# Nanobody edits against the Celp0028 effector-like protein

The target is Celp0028, an effector-like protein from the fungus Colletotrichum; the sequence shown may be one domain of it. The site is a short helix and its neighbouring strands and loops.

Target sequence: MASRFVTVCLAAVAAASPVFVPRTTNGTKFDPERGLFPGEVLLVGHEHMEVVDKDSYSAMLSTSGILSSPPDIDRSLLDFEEPTEEELKQLDARQASCDMTTAVVITRTDRFYDWDLQMSPVSIAGGNPIDISLTSTYTVTDTLTITGGFSPTIVTGYLTSNFGVSGSRSWATAQAIMVRGTVSAHHTGVMVNNPFKTRRYGRVMRGCLGKQTQIGTFMSDAYEEGSYGGVKWIRGAITPCEKPGVHRPLSRCQGGGNFV

Starting nanobody: EVQLVESGGGLVQAGGSLRLSCAASGFTFSKALFGWYRQAPGKQRVVVASISYRGTTFYPDSVKGRFTISRDNAKNTVYLQMNSLKPEDTAVYYCAKINLDEIRIEHWGQGTQVTVSS

The predicted pose of the binder on its target:
């Protein structure tokens, strides 16, 4: 009684040679034809647009010390007891025999992404996903909060000279580059930008050199200009914001209130 | 010229460990930020760890507790220690230099293949 076992040999397994992995530029590069999907973040900077997922975004922020939302205002850097009129007169009289100087001292700088700025109409997807596009214009305004009886131009002049801050103004994007995102089936969605902001706290000092006293404080919130494809943008993080179901109105993903 | 060269990839059984290295040159290493990313076939490249110049780290939940990023400023090298490997960790792993001021990936390495067999 002869028993024969037939062993089926698979083709030889490839040897463990070093695997050449070609360098790819498409890992995070923005592709206008593909657009953005939920869970993706388009980072807009100077001559740069890069698509990352939310975990990579969090990793970049965490390791860079940038906040994903606005911090609470630090009132201890802003509270300032204004001198009385008599105290101001005595300060001026005491220093009348010298060249009066003014100095601005930055006391804290925070960098963060701000709450949702609406970039498209709200759309409701039915059984199929839909695409929504950014509008070609939107407005942001730098702010300056001052405590104390000094001219704001002291601070705005300093910020312009040292940091290129332009003061309060409105921004508009050009429409040279189409940015769109996908709203998932059975979701309500909108395109948002979370603009990058630099908050600077400071104090203003006045008096003779070596005898200056504090005359006030300030807080400056400034947006940054981004650019890509020969057009100006607001530096920020652009995402599709969506929620399951039908929402009338749709509430913000980052921050309070509803989209319009 | 900025260069990032990964090594240490290979085939490993589930539950095993690997240590990846990223040799860096062409810039001041001690002031740079780094990340490890991976890309499985047909998927987007995703982060698995990042480290600041002061040693602050980040891990996504999928690898937290299993992966550890570290840096050696004397050797200009970033490491990724991967423990308790699972088949779903199979991917090409990339070292990345992160730009602090612009918040972007500045440079990618060539990648190293990690294959975890069941």
């Amino acid at each position: 009684m002869a028993s024969r076992f037939v062993t089926v040999c698979l083709a030889a397994v490839a040897a463990a040679s070093p695997v050449f992995v070609p360098r790819t530029t498409n890992g995070t590069k923005f592709d206008p034809e593909r657009g953005l999907f939920p869970g993706e973040v388009l980072l807009v900077g100077h001559e740069h647009m890069e698509v990352v997922d939310k975990d990579s975004y969090s990793a970049m922020l965490s390791t860079s010390g940038i906040l994903s939302s606005p911090p609470d205002i630090d009132r201890s850097l802003l509270d300032f007891e204004e001198p009385t009129e008599e105290e101001l007169k005595q300060l001026d009289a005491r220093q009348a025999s010298c060249d009066m100087t003014t100095a601005v001292v930055i006391t804290r700088t925070d960098r963060f992404y701000d709450w949702d700025l609406q970039m498209s109409p709200v759309s409701i997807a039915g059984g199929n996903p839909i695409d929504i596009s950014l509008t070609s214009t939107y407005t942001v305004t730098d702010t300056l909060t001052i405590t104390g009886g000094f001219s704001p131009t002291i601070v705005t002049g300093y910020l312009t000279s040292n940091f290129g801050v332009s003061g309060s103004r409105s921004w508009a994007t050009a429409q040279a580059i189409m940015v769109r995102g996908t709203v998932s089936a059975h979701h309500t969605g909108v395109m948002v930008n979370n603009p990058f902001k630099t908050r600077r706290y400071g104090r203003v000092m006045r008096g003779c050199l070596g005898k200056q006293t504090q005359i006030g404080t300030f807080m400056s919130d400034a947006y940054e200009e981004g650019s890509y494809g020969g057009v100006k943008w607001i530096r920020g993080a652009i995402t599709p914001c969506e929620k399951p179901g039908v929402h009338r109105p749709l509430s913000r993903c980052q921050g309070g209130g509803n989209f319009v | 010229e900025v260069q990032l060269v990964e090594s240490g990839g290979g085939l490993v059984q589930a539950g095993g460990s690997l240590r990846l290295s990223c040799a860096a040159s062409g810039f001041t290493f001690s002031k740079a930020l780094f990340g490890w990313y991976r890309q499985a076939p047909g998927k987007q490249r995703v982060v698995v760890a990042s480290i600041s110049y002061r040693g602050t780290t980040f891990y996504p939940d999928s690898v937290k507790g299993r992966f550890t990023i570290s840096r050696d400023n004397a050797k200009n090298t970033v490491y990724l220690q991967m423990n308790s490997l699972k088949p779903e960790d199979t991917a090409v792993y990339y070292c990345a230099k992160i730009n602090l001021d612009e918040i972007r990936i500045e440079h990618w390495g060539q990648g190293t293949q990690v294959t975890v067999s069941s």

Numbering is sequential along each chain and follows no antibody scheme. The target helix spans D55 to S64. Target residues are always marked as such, and all others are the nanobody's. Every structure and effect on binding here is computed rather than measured. Each design is compared with the incumbent, the best so far.

## I98P

Is I98P, in CDR3, deleterious to binding?

Yes, it is predicted to be severely deleterious. I98 only grazes target M60 and T63, yet with proline the nanobody cannot be placed reliably. Proline restricts the backbone and removes an amide hydrogen, which may distort the base of CDR3.

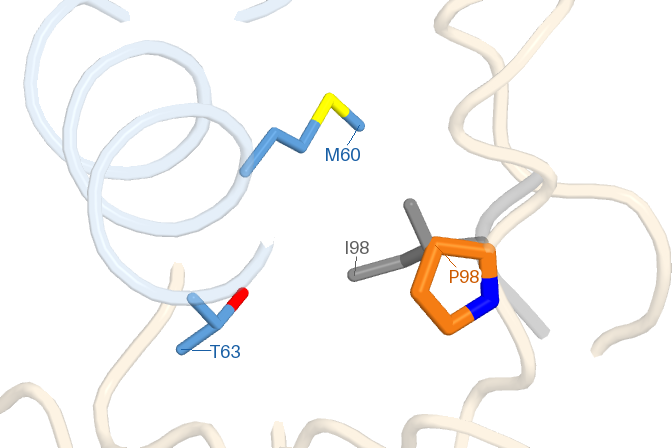
I98P near target M60 and T63, with the old side chain gray, the new one orange and target residues blue. Throughout, dashed lines are the polar contacts of just the one model drawn; the text counts only contacts that most of the models share.

## S50W

Does S50W, in CDR2, favour or disfavour binding?

It strongly disfavours predicted binding. S50 lightly brushes target A59 and T63, whereas tryptophan yields no convincing complex. Its large ring probably cannot fit so close to the helix.

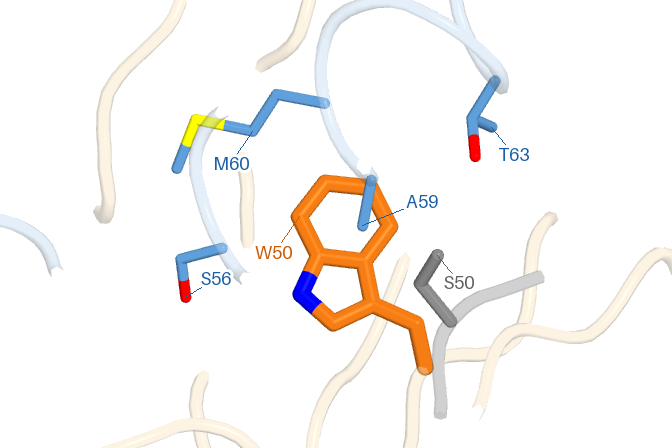
S50W with target S56, A59, M60 and T63.

## R104L

Is R104L, in CDR3, an improvement or a regression?

A large predicted regression. R104 rests against target H48, and with leucine the binding mode becomes uncertain. A shorter, branched, uncharged side chain may lack the reach or polarity needed here.

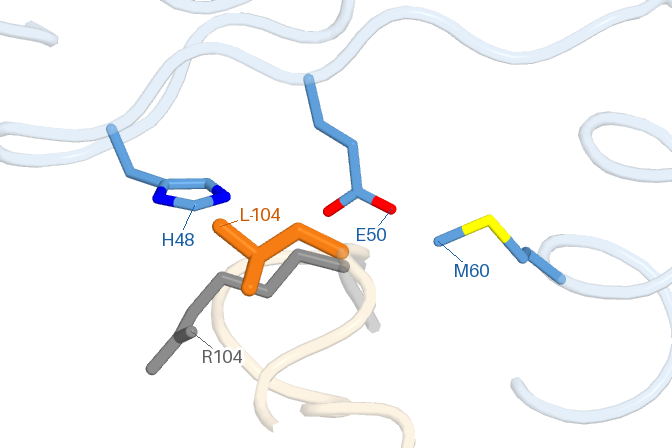
R104L with target H48, E50 and M60.

## I103L

Is I103L, in CDR3, harmful to binding?

No, it is predicted to be neutral, and the incumbent stays. Isoleucine lies against target M60 and I66, while leucine meets target M60, L61 and Y113. This hydrophobic patch seems to accept either shape.

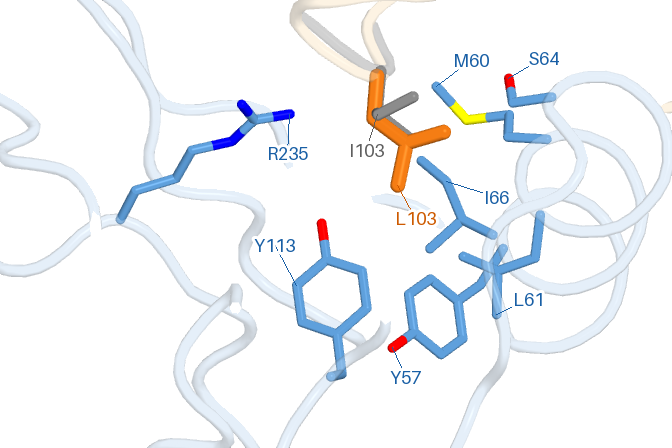
I103L with target M60, L61, I66 and Y113.

## D101T

Does D101T, in CDR3, favour or disfavour binding?

It disfavours binding in the prediction. Both residues make a backbone hydrogen bond to target R235, so the contacts do not explain the drop. Losing a negative charge near target R111 may contribute.

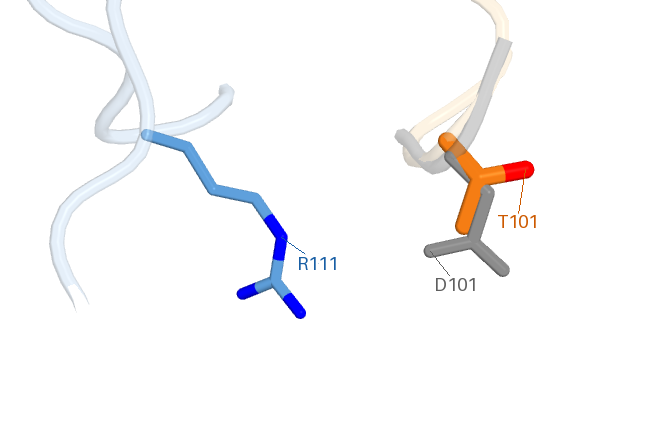
D101T beside target R111.

## R104K

Is R104K an improvement or a regression over the incumbent?

A predicted regression, though milder than with leucine. Lysine still leans on target H48, and the nanobody's D101 gains a salt bridge to target R111. Positive charge thus seems to supply only part of what arginine offers; its flat guanidinium group may suit the histidine ring better.

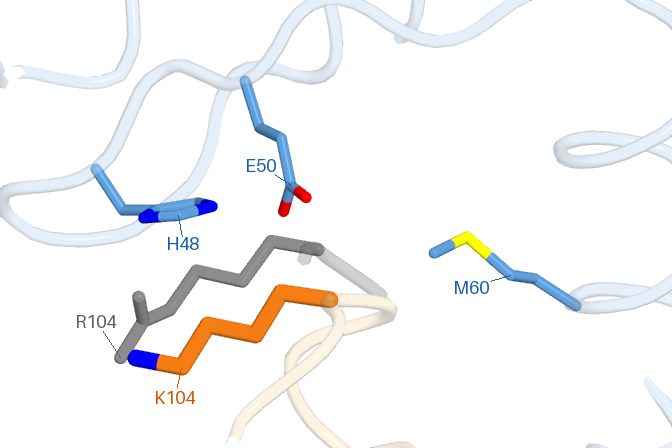
R104K with target H48, E50 and M60.

## S52V

Is S52V, in CDR2, deleterious to binding?

Yes, predicted binding suffers greatly. S52 sits against target T63, and the valine design finds no dependable position on the target. A branched, nonpolar group may crowd this close approach.

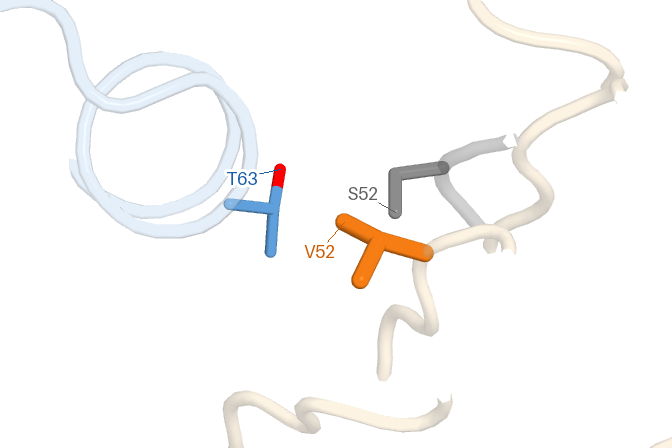
S52V beside target T63.

## H107W

Does H107W, at the end of CDR3, favour or disfavour binding?

It favours predicted binding, and this design becomes the incumbent. Neither side chain touches the target consistently. Elsewhere, framework R45 gains a backbone hydrogen bond to target N26 and W108 settles against target T25, while L33 loses contact with target T63. The benefit therefore looks indirect, perhaps a shift in how the framework sits.

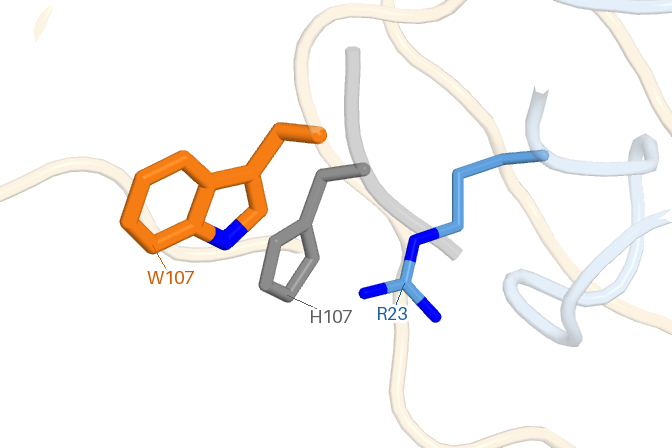
H107W with target R23.

## E102Q

Is E102Q, in CDR3, an improvement or a regression?

A regression in predicted binding. E102 lies against target H46 and hydrogen-bonds to both its backbone and its side chain, whereas glutamine only skims target H46 and R235. Meanwhile, L33 regains target T63, and W108 moves from target T25 to target G27. Since the two side chains are similar in size, the carboxylate is probably what holds the histidine.

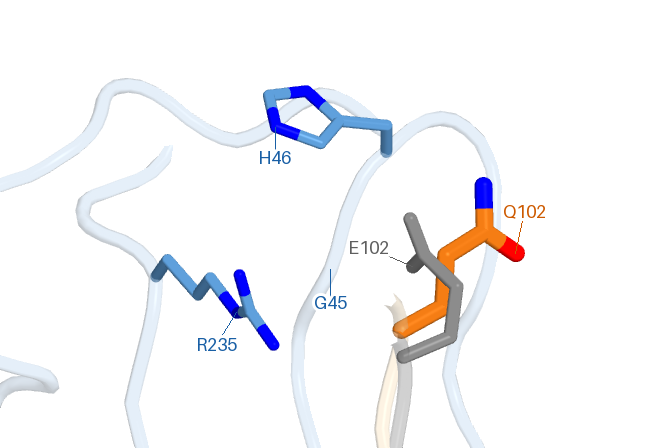
E102Q with target G45, H46 and R235.

## S52N

Is S52N detrimental to binding?

Yes, the prediction is worse. Asparagine keeps the contact with target T63 and adds a hydrogen bond to its backbone, but W108 loses target T25. Together with valine, this suggests that extra bulk here disturbs the fit, at a cost that a new hydrogen bond does not repay.

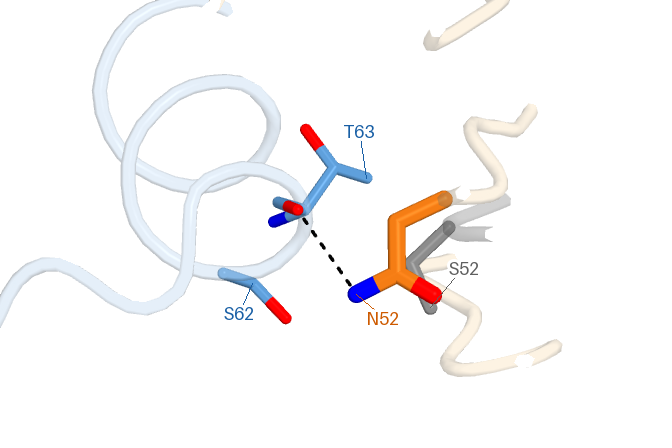
S52N with target S62 and T63.

## L33G

Does L33G, in CDR1, favour or disfavour binding?

It favours predicted binding and joins H107W in the incumbent. Leucine presses on target S64, while glycine scarcely reaches target T63. However, S50 now hydrogen-bonds to that threonine, and I98 and L100 close in against it. Removing the side chain apparently lets its neighbours approach the helix.

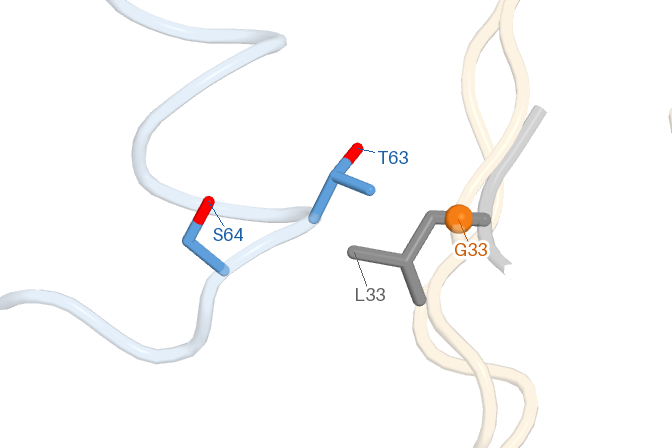
L33G with target T63 and S64.

## D101E

Is D101E an improvement or a regression over the incumbent?

Neither; it is predicted to perform on par and is not kept. In the incumbent, D101 forms a salt bridge with target R111 and a backbone hydrogen bond to target R235. Glutamate retains only the latter. Given the decline with threonine, negative charge may matter more than that particular bridge.

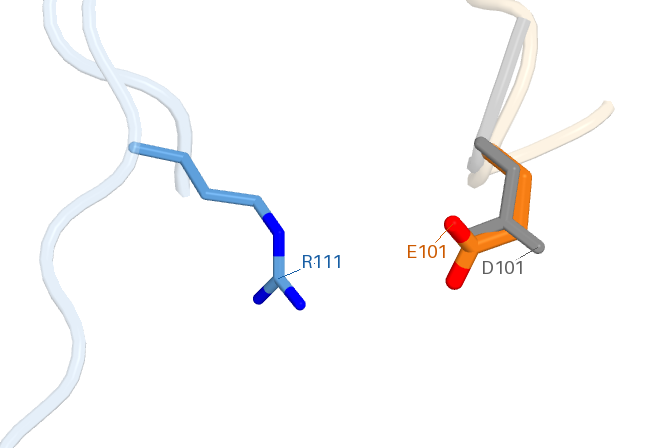
D101E beside target R111.

## I103L again

Is I103L deleterious in the current incumbent?

No, it is again neutral in the prediction, and isoleucine stays. Leucine keeps target M60 and I66 and adds target L43 and Y113, while I98 gains target M60. The extra contacts bring no clear benefit, perhaps because isoleucine already covers the patch adequately.

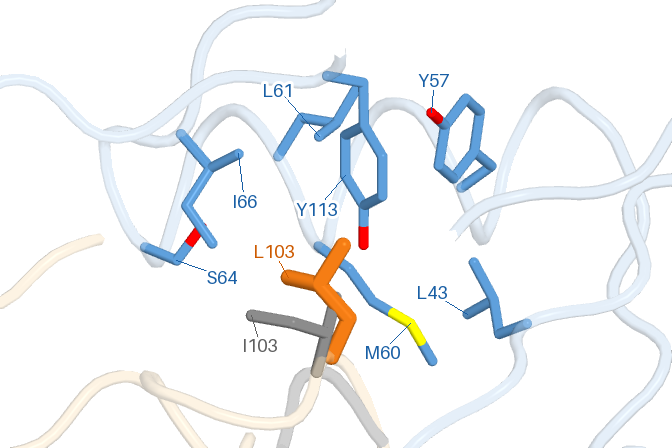
I103L with target L43, M60, I66 and Y113.

## S50W again

Does S50W favour or disfavour binding in the current incumbent?

It again strongly disfavours predicted binding. S50 now nestles against target A59, hydrogen-bonding to its backbone and to target T63. With tryptophan, no trustworthy complex emerges, so any room freed by L33G seems unable to house the ring.

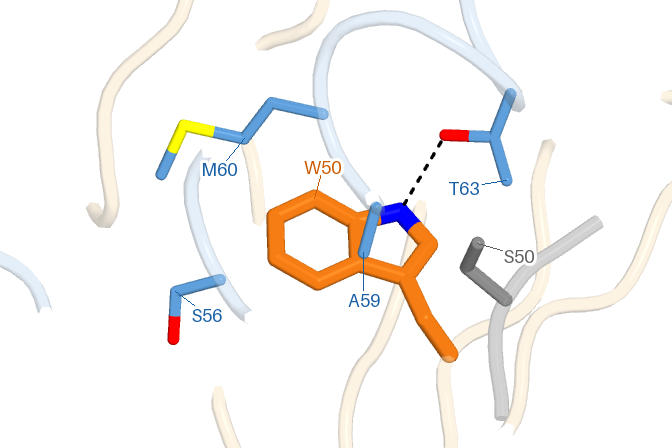
S50W with target S56, A59, M60 and T63.

## S50K

Is S50K an improvement or a regression?

A large predicted regression. The edit removes the hydroxyl that bonds to target A59 and T63, and the nanobody has no reliable placement. Flexible lysine and rigid tryptophan both fare badly, which points to a lack of space.

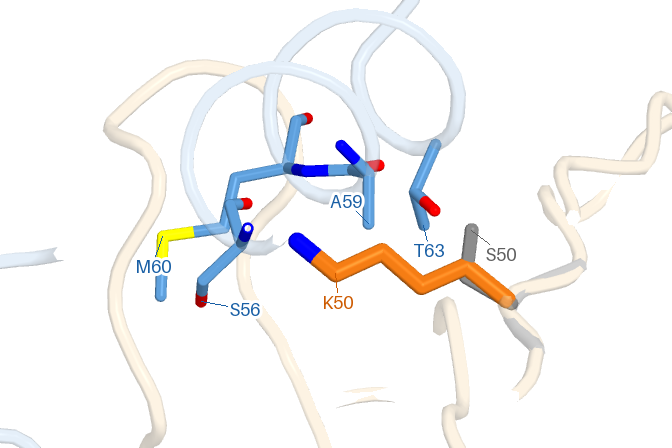
S50K laid onto the earlier design's pose, with target S56, A59, M60 and T63.

## The final design

The best design in the series carries L33G and H107W. Its predicted binding is far better than that of the start, and its interface is modelled with confidence.

Final nanobody: EVQLVESGGGLVQAGGSLRLSCAASGFTFSKAGFGWYRQAPGKQRVVVASISYRGTTFYPDSVKGRFTISRDNAKNTVYLQMNSLKPEDTAVYYCAKINLDEIRIEWWGQGTQVTVSS

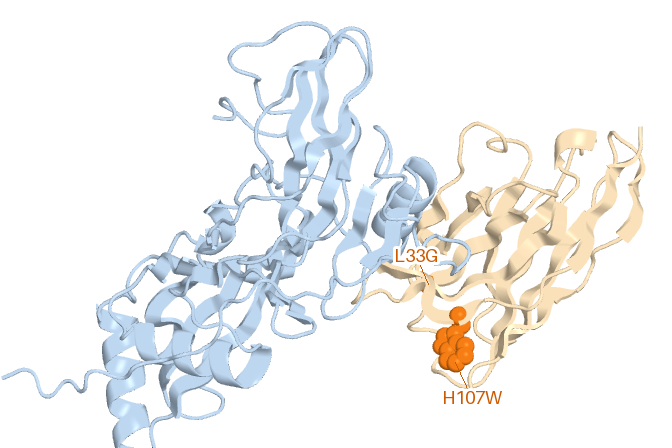
The final complex, with the target pale blue, the nanobody pale orange and the changes from the start as orange spheres.

## What does this target want from a binder?

The predictions favour a close fit along the target helix. Y37, V47, F58 and P60 provide aromatic and nonpolar cover for target D55 to A59, though no edit tests them. Around target T63, small residues do best: glycine at 33 and serines at 50 and 52, with I98 and L100 packing alongside.

In CDR3, the predictions favour an acidic residue at 101 near target R111, glutamate at 102 for target H46, isoleucine or leucine at 103 for the patch around target M60, and arginine at 104 against target H48. Tryptophan at 107 appears to help indirectly, as the framework reaches target T25 and N26.

They argue against proline at 98, larger side chains at 50 or 52, removing the charge at 101 or 102, and replacing R104, even with lysine.